User: The target is a bacterial WYL domain-containing protein: MLEHIQEKISVITKYDKTTNSVMPVKIRWQGRDYMMKKLAYYHKIRQGRVIQHIFHVTDGNLDFRLRMDSDLLSWTLEEVTDGTPT

The starting antibody Fv, numbered sequentially along each chain, is: VH: QVQLVQSGAEVKKPGASVKVSCKASGYMSSFAAINWVRQATGQGLEWMGGMVGRRGKIGYAQKFQGRVTMTTNTAISTAYMELSSLRSEDTAVYYCVRKVKDLLVPDGSWIFEPWGQGTLVTVSS VL: QSVLTQPPSASGTPGQRVTISCSGSSSNIGKYGVSWYQQLPGTAPKLLIYSNNERPSGVPDRFSGSKSGTSASLAIGGLQSEDEADYYCAATDDNSNNLTVFGGGTRLTVL

The predicted pose of the binder on its target:
Amino acid sequence: MLEHIQEKISVITKYDKTTNSVMPVKIRWQGRDYMMKKLAYYHKIRQGRVIQHIFHVTDGNLDFRLRMDSDLLSWTLEEVTDGTPT
Amino acid sequence: QVQLVQSGAEVKKPGASVKVSCKASGYMSSFAAINWVRQATGQGLEWMGGMVGRRGKIGYAQKFQGRVTMTTNTAISTAYMELSSLRSEDTAVYYCVRKVKDLLVPDGSWIFEPWGQGTLVTVSS
Amino acid sequence: QSVLTQPPSASGTPGQRVTISCSGSSSNIGKYGVSWYQQLPGTAPKLLIYSNNERPSGVPDRFSGSKSGTSASLAIGGLQSEDEADYYCAATDDNSNNLTVFGGGTRLTVL
Repeated sequence: MLEHIQEKISVITKYDKTTNSVMPVKIRWQGRDYMMKKLAYYHKIRQGRVIQHIFHVTDGNLDFRLRMDSDLLSWTLEEVTDGTPT
Repeated sequence: QVQLVQSGAEVKKPGASVKVSCKASGYMSSFAAINWVRQATGQGLEWMGGMVGRRGKIGYAQKFQGRVTMTTNTAISTAYMELSSLRSEDTAVYYCVRKVKDLLVPDGSWIFEPWGQGTLVTVSS
Repeated sequence: QSVLTQPPSASGTPGQRVTISCSGSSSNIGKYGVSWYQQLPGTAPKLLIYSNNERPSGVPDRFSGSKSGTSASLAIGGLQSEDEADYYCAATDDNSNNLTVFGGGTRLTVL
């Protein structure tokens, strides 16, 4: 299963001094909370003066692609997958 | 669950090169986090290289610098490790593995999961 | 020598509790904690414990981990014949350019 979404979400974050960065810890999506256990990949995309921070994270069951806007500090869920073949 | 499936066993002569592939069996947009670890028979695990840090830079263990190249083809969710100038001591099982950062603690370690099934490379004359 | 030190072997009988130690330093286990990997004969390693004491889905609760200062321990309760495997500790290490380092491994024999 792979779903493409563009939905703003509520996120609890932490600061991780070893990476000097903010990390998503818990998200709420469709009324359900998901605890992020592992970060698989991080990168950023520059759009003019705005930086979009992209996090590939997992709760152990689902993989999530999250985007954080550097100006608004808003979080958007972009993709959800369970890793099964398509 | 994401699985990593590697190419089959190879027999090579000293001085040759080998290129091992590692394909994600499900969708994995983070395939760039693949690292390579090898294990000679009866020996421990030896990290060879892969993505270091969270920004996608590739690093190699100093022992392999100059002989190893790690690449990816995003269109087919596949990572490759190529080792040149093979010697008999390069006989080992070569694993691809996803490197992920533990988020459960504030300063979590990097950990390896999942692992590919391994690819035996035998170097003999 | 490995940066992380494990005994080369351990043994126990079915039903016993066995512990495997991992000695590190303030630059690795002390700072970043420990993870453990199980490698059954002829198979790839599998993540067994991370964050010192967390079990991934599918790992039985008879496997447990702990950390004290710069040392860590893996405990296997209710030992079973299928637990016969090699066990590796691992940690991020500042002195290895923040790479993950593995212990030398412990071969567990179930008698």

Reply: All structures and binding outcomes here are computed predictions, not measurements.

User: The first step pairs heavy-chain Y27F and L103I. Y27 touches target L2 and T81 and hydrogen-bonds to E79, while L103 nestles against target M23 and M36 through L39. Is binding lost with these mutations?

Reply: Yes, predicted binding declines. F27, lacking the hydroxyl, holds no lasting contact. I103 keeps its backbone hydrogen bonds to target K14 and K37 but loses M23. Either loss could be responsible.

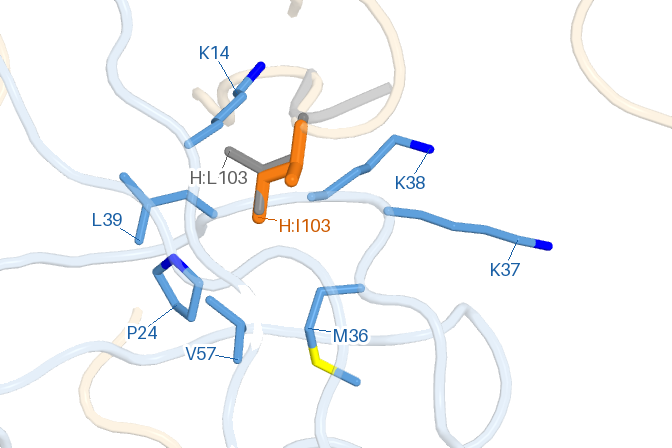
Heavy-chain L103I beside target K14 and M36 through L39, with the old side chain gray, the new one orange and target residues blue. Here and below, any dashes link polar atoms that lie close in one sampled model; only those that persist from model to model count as bonds in the text.

User: Heavy-chain L104 rests on target K37. Should L104F be avoided?

Reply: Yes, modelled binding drops. F104 makes a backbone hydrogen bond with target K37 but no longer packs against it, so the ring may fit poorly here.

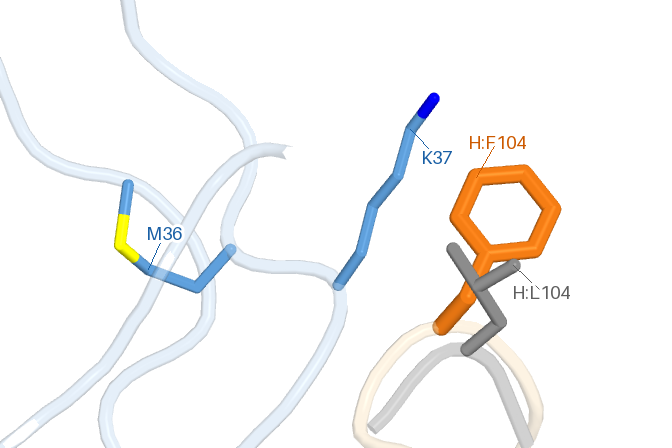
Heavy-chain L104F beside target M36 and K37.

User: Next come heavy-chain Y27F, S29T, L103A and D107R. Y27 and L103 have the contacts already described, S29 hydrogen-bonds to target H56, and D107 touches target K17 and T18, near D16. Does this variant bind more tightly than the reference, still the starting design?

Reply: No, it is predicted to bind far less tightly. No reliable pose emerges. Trimming the well-packed leucine is a plausible cause, but the four mutations cannot be separated.

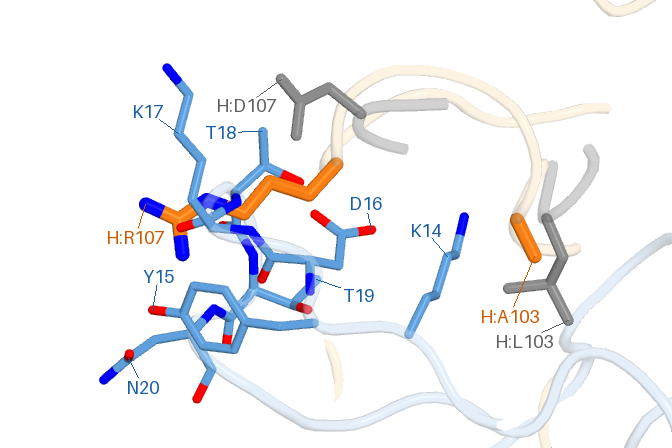
Heavy-chain L103A and D107R overlaid on the reference pose, with target K14 through N20.

User: Heavy-chain D102 grazes target K14 and K37. Is binding lost with D102K?

Reply: Yes, predicted binding declines steeply. The pose becomes uncertain, perhaps because the new positive charge repels those target lysines.

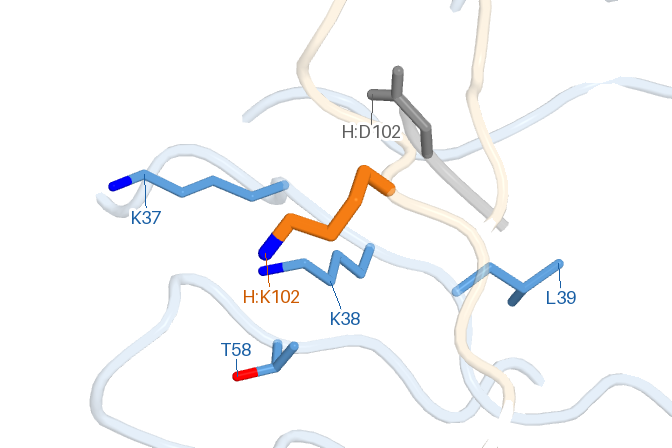
Heavy-chain D102K overlaid on the reference pose, near target K37, K38 and L39.

User: Heavy-chain K99 brushes target A40, and D107 lies against target K17 and T18. Should K99D with D107T be avoided?

Reply: Yes, computed binding drops sharply. There is no dependable pose to inspect. Both mutations alter charge in the CDR-H3 loop, and either might unsettle it.

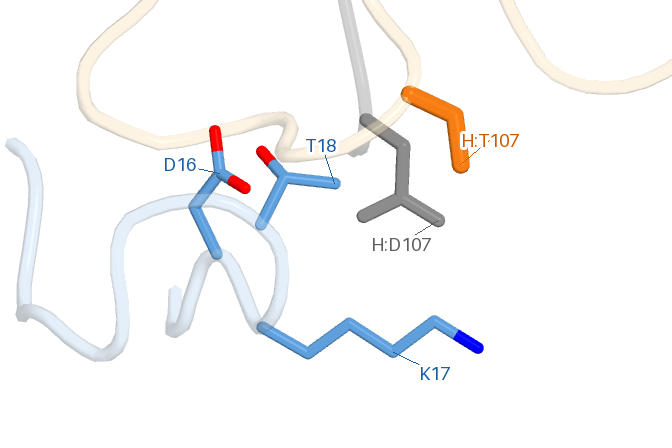
Heavy-chain D107T overlaid on the reference pose, near target D16, K17 and T18.

User: Heavy-chain G26 skims target G83 through P85, and G108 skims target D16. Does the variant with G26K and G108L bind more tightly than the reference?

Reply: No, far less tightly in the prediction. K26 meets target G83 and L108 meets target K14, D16 and M23, but heavy-chain K101 loses its salt bridge to target D16, and heavy-chain V100 leaves target K38. The added bulk may displace CDR-H3.

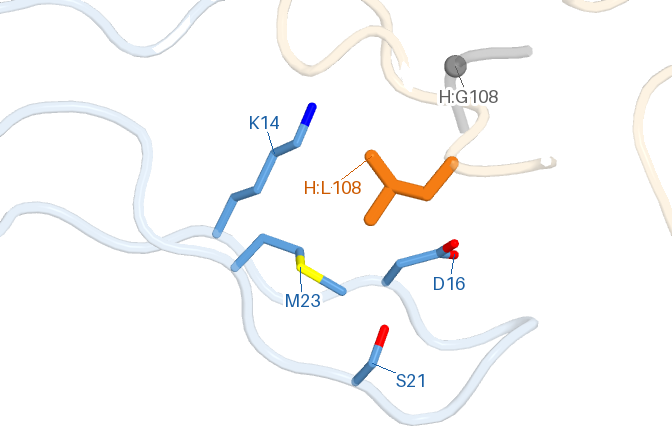
Heavy-chain G108L among target K14, D16, S21 and M23.

User: Heavy-chain V100 sits against target K38 and A40. Is binding lost with V100W?

Reply: Yes, modelled binding declines. W100 keeps only target K38, the pose shifts, and the salt bridge from heavy-chain K101 to target D16 breaks. Tryptophan is probably too large here.

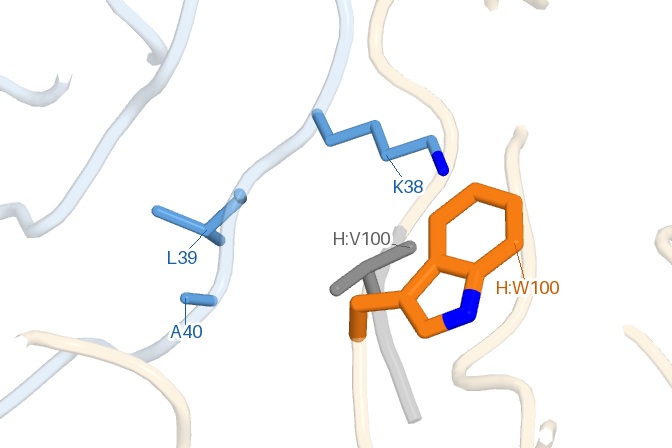
Heavy-chain V100W beside target K38, L39 and A40.

User: Returning to heavy-chain L104, on target K37, should L104D be avoided?

Reply: Not necessarily; it is predicted to be neutral, so the reference stands. D104 only grazes target M36 and K37. In a shifted pose, heavy-chain V52 and W110 reach target Y41 and L39, respectively, possibly offsetting lost packing.

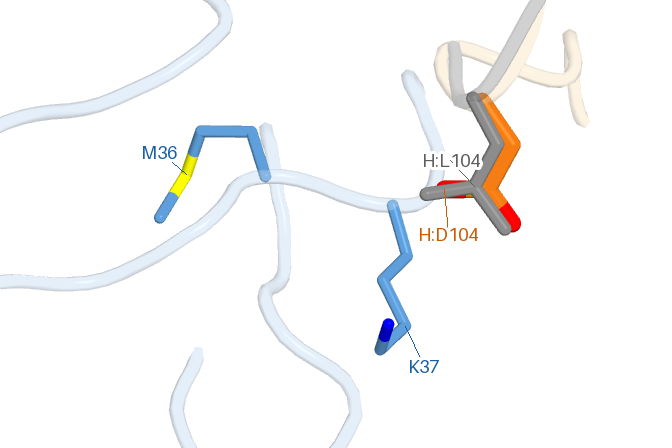
Heavy-chain L104D beside target M36 and K37.

User: Light-chain K31 has no lasting target contact. Does the K31G variant bind more tightly than the reference?

Reply: No, about as tightly in the prediction, and it is not kept. G31 just brushes target T18, suggesting that the lysine contributes little.

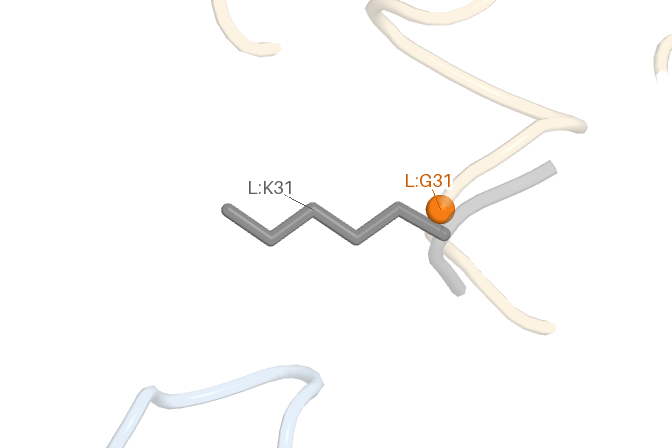
Light-chain K31G, with the old binder overlaid on the new pose and no target residue near enough to draw.

User: Heavy-chain D107 touches target K17 and T18, and light-chain Y50 leans on target K38. Is binding lost with D107L plus Y50K?

Reply: Yes, predicted binding falls a long way. No trustworthy pose remains. K50 might repel target K38, or L107 might suit the polar target loop poorly.

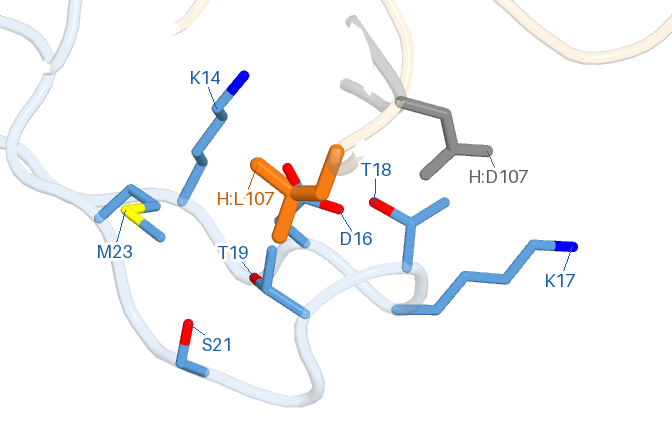
Heavy-chain D107L overlaid on the reference pose, near target D16 through T19.

User: Heavy-chain V100 contacts target K38 and A40, while P106 lightly touches target K14 and D16. Should V100G with P106D be avoided?

Reply: Yes, expected binding drops greatly. The pose is unresolved, but removing both valine's packing and proline's rigidity could loosen CDR-H3.

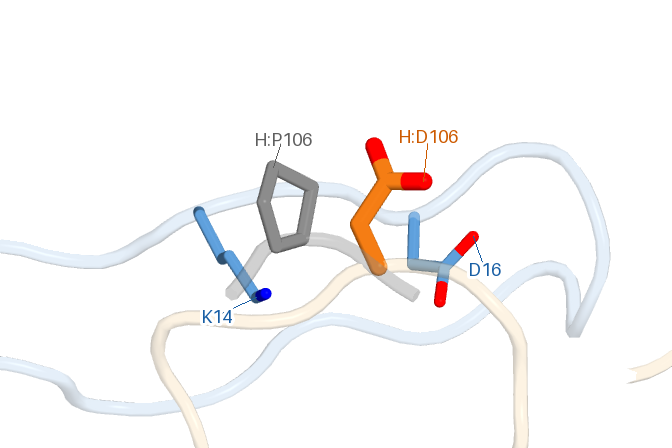
Heavy-chain P106D near target K14 and D16.

User: Heavy-chain S29 hydrogen-bonds to target H56, while heavy-chain K57 has no stable contact. Does the variant with S29F and K57P bind more tightly than the reference?

Reply: Yes, it is predicted to bind more tightly and becomes the reference. Neither new residue holds a target contact, but the pose shifts. The backbones of heavy-chain M28 and F31 hydrogen-bond to target D63 and H56, respectively, and heavy-chain D107 leaves the like-charged target D16. The benefit seems indirect and cannot be assigned to either mutation.

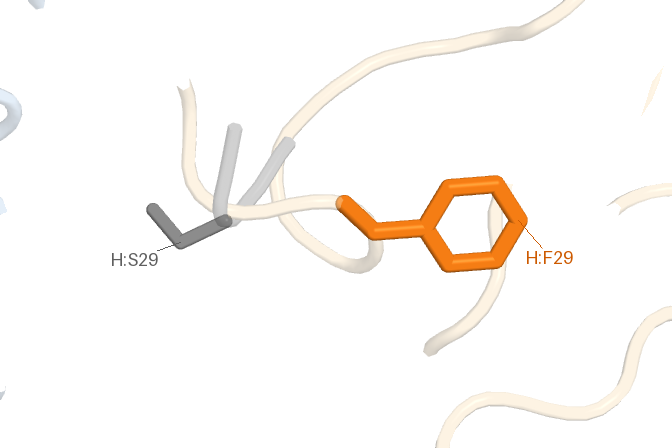
Heavy-chain S29F, with the old binder overlaid on the new pose and no target residue near enough to draw.

User: Heavy-chain R98 just reaches target K38. Is binding lost with R98Y?

Reply: No, predicted binding is gained, and the mutation is carried forward. Y98 makes no persistent contact, but heavy-chain Y27 now lies against target T58, G60 and D63. Removing a positive charge near target K38 may help.

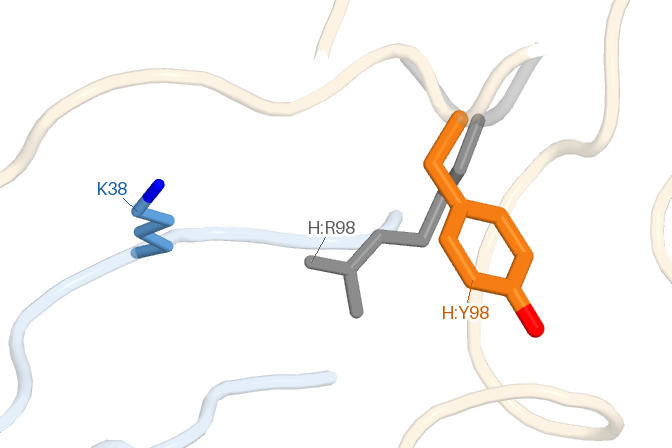
Heavy-chain R98Y near target K38.

User: This step combines heavy-chain M28T, A32S and K101I with light-chain K31D. M28's backbone bonds to target D63, A32 grazes target A40, and K31 grazes target T18. K101 forms a salt bridge with target D16, hydrogen-bonds to T18 and holds L39. Should the combination be avoided?

Reply: No, it boosts modelled binding and becomes the reference. I101 retains the packing and backbone bond with target L39, so the salt bridge appears dispensable here. The other three new residues touch only lightly. The pose shifts, pairing heavy-chain R55 with target E79, though also placing it near the like-charged R65. No single mutation can take the credit.

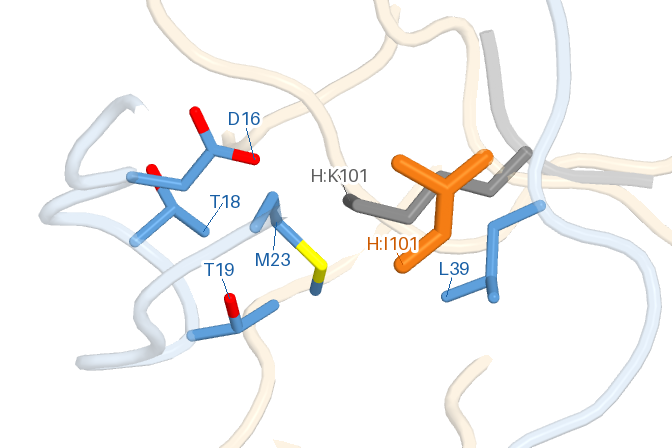
Heavy-chain K101I among target D16, T18, M23 and L39.

User: The backbone of heavy-chain G108 now hydrogen-bonds to target D16. Does the G108A variant bind more tightly than the reference?

Reply: No, less tightly by prediction. A108 keeps that bond and adds one to target T18, but heavy-chain D107 trades its side-chain hydrogen bonds with target K17 and T18 for bonds through its own backbone. Even a methyl group seems to disturb this turn.

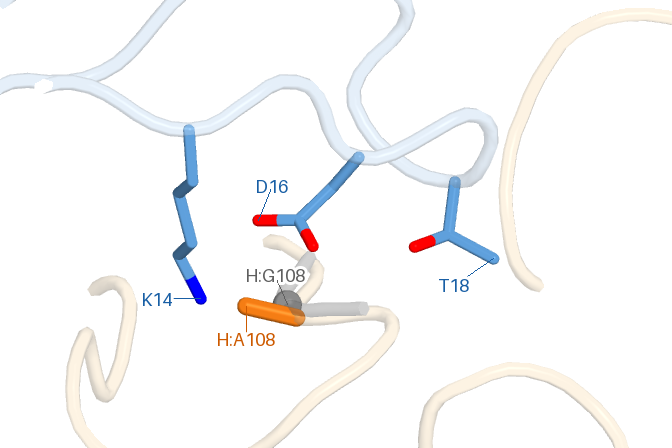
Heavy-chain G108A beside target K14, D16 and T18.

User: Heavy-chain V100 still rests on target K38, and light-chain N95 has no regular contact. Is binding lost with V100W plus N95S?

Reply: Yes, computed binding declines. W100 keeps target K38 and S95 gains no contact, while heavy-chain Y27 leaves target G60 and heavy-chain D107 loses side-chain bonds to target T18. Tryptophan is the likelier cause, given its earlier result alone.

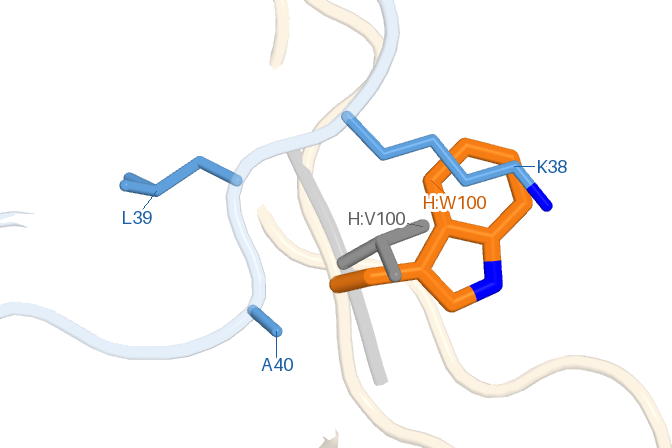
Heavy-chain V100W near target K38, L39 and A40.

User: Which design is best overall?

Reply: The one carrying heavy-chain M28T, S29F, A32S, K57P, R98Y and K101I with light-chain K31D. It is predicted to bind far better than the start: VH: QVQLVQSGAEVKKPGASVKVSCKASGYTFSFSAINWVRQATGQGLEWMGGMVGRRGPIGYAQKFQGRVTMTTNTAISTAYMELSSLRSEDTAVYYCVYKVIDLLVPDGSWIFEPWGQGTLVTVSS VL: QSVLTQPPSASGTPGQRVTISCSGSSSNIGDYGVSWYQQLPGTAPKLLIYSNNERPSGVPDRFSGSKSGTSASLAIGGLQSEDEADYYCAATDDNSNNLTVFGGGTRLTVL

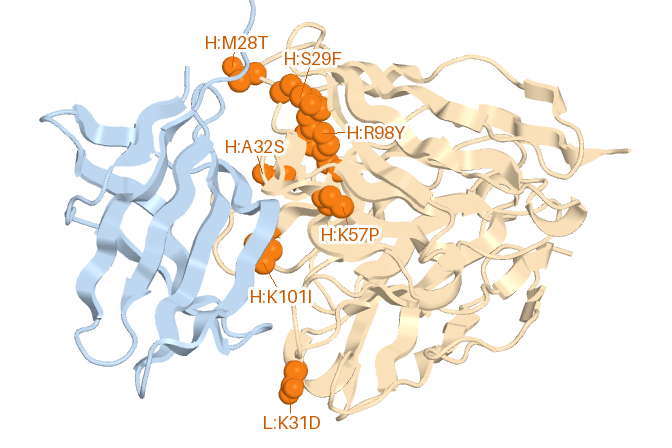
The final complex, with the target pale blue, the binder pale orange and the mutated side chains as orange spheres.

User: What does this target want from a binder?

Reply: The predictions favor a heavy-chain CDR-H3 lying along target K37 through Y41, held by backbone bonds from I101 and L103. On the heavy chain, they favor leucine at 103, reaching target M23, M36 and V57, compact valine at 100, and tryptophan at 110 across target L39 through Y41. Aspartates at heavy-chain 102 and 107 pair with target K38 and K17, respectively, and glycine suits 108. Around this core, heavy-chain Y27 and V52 pack against target G60 and Y41, while heavy-chain S30 and R55 make polar contacts with target D63 and E79.

The predictions argue against bulky rings at heavy-chain 100 or 104, enlarging heavy-chain 108, and positive charge near the target's lysines, especially at heavy-chain 102. They also favor exploring positions with little direct contact, where mutations appear to improve how neighboring residues sit.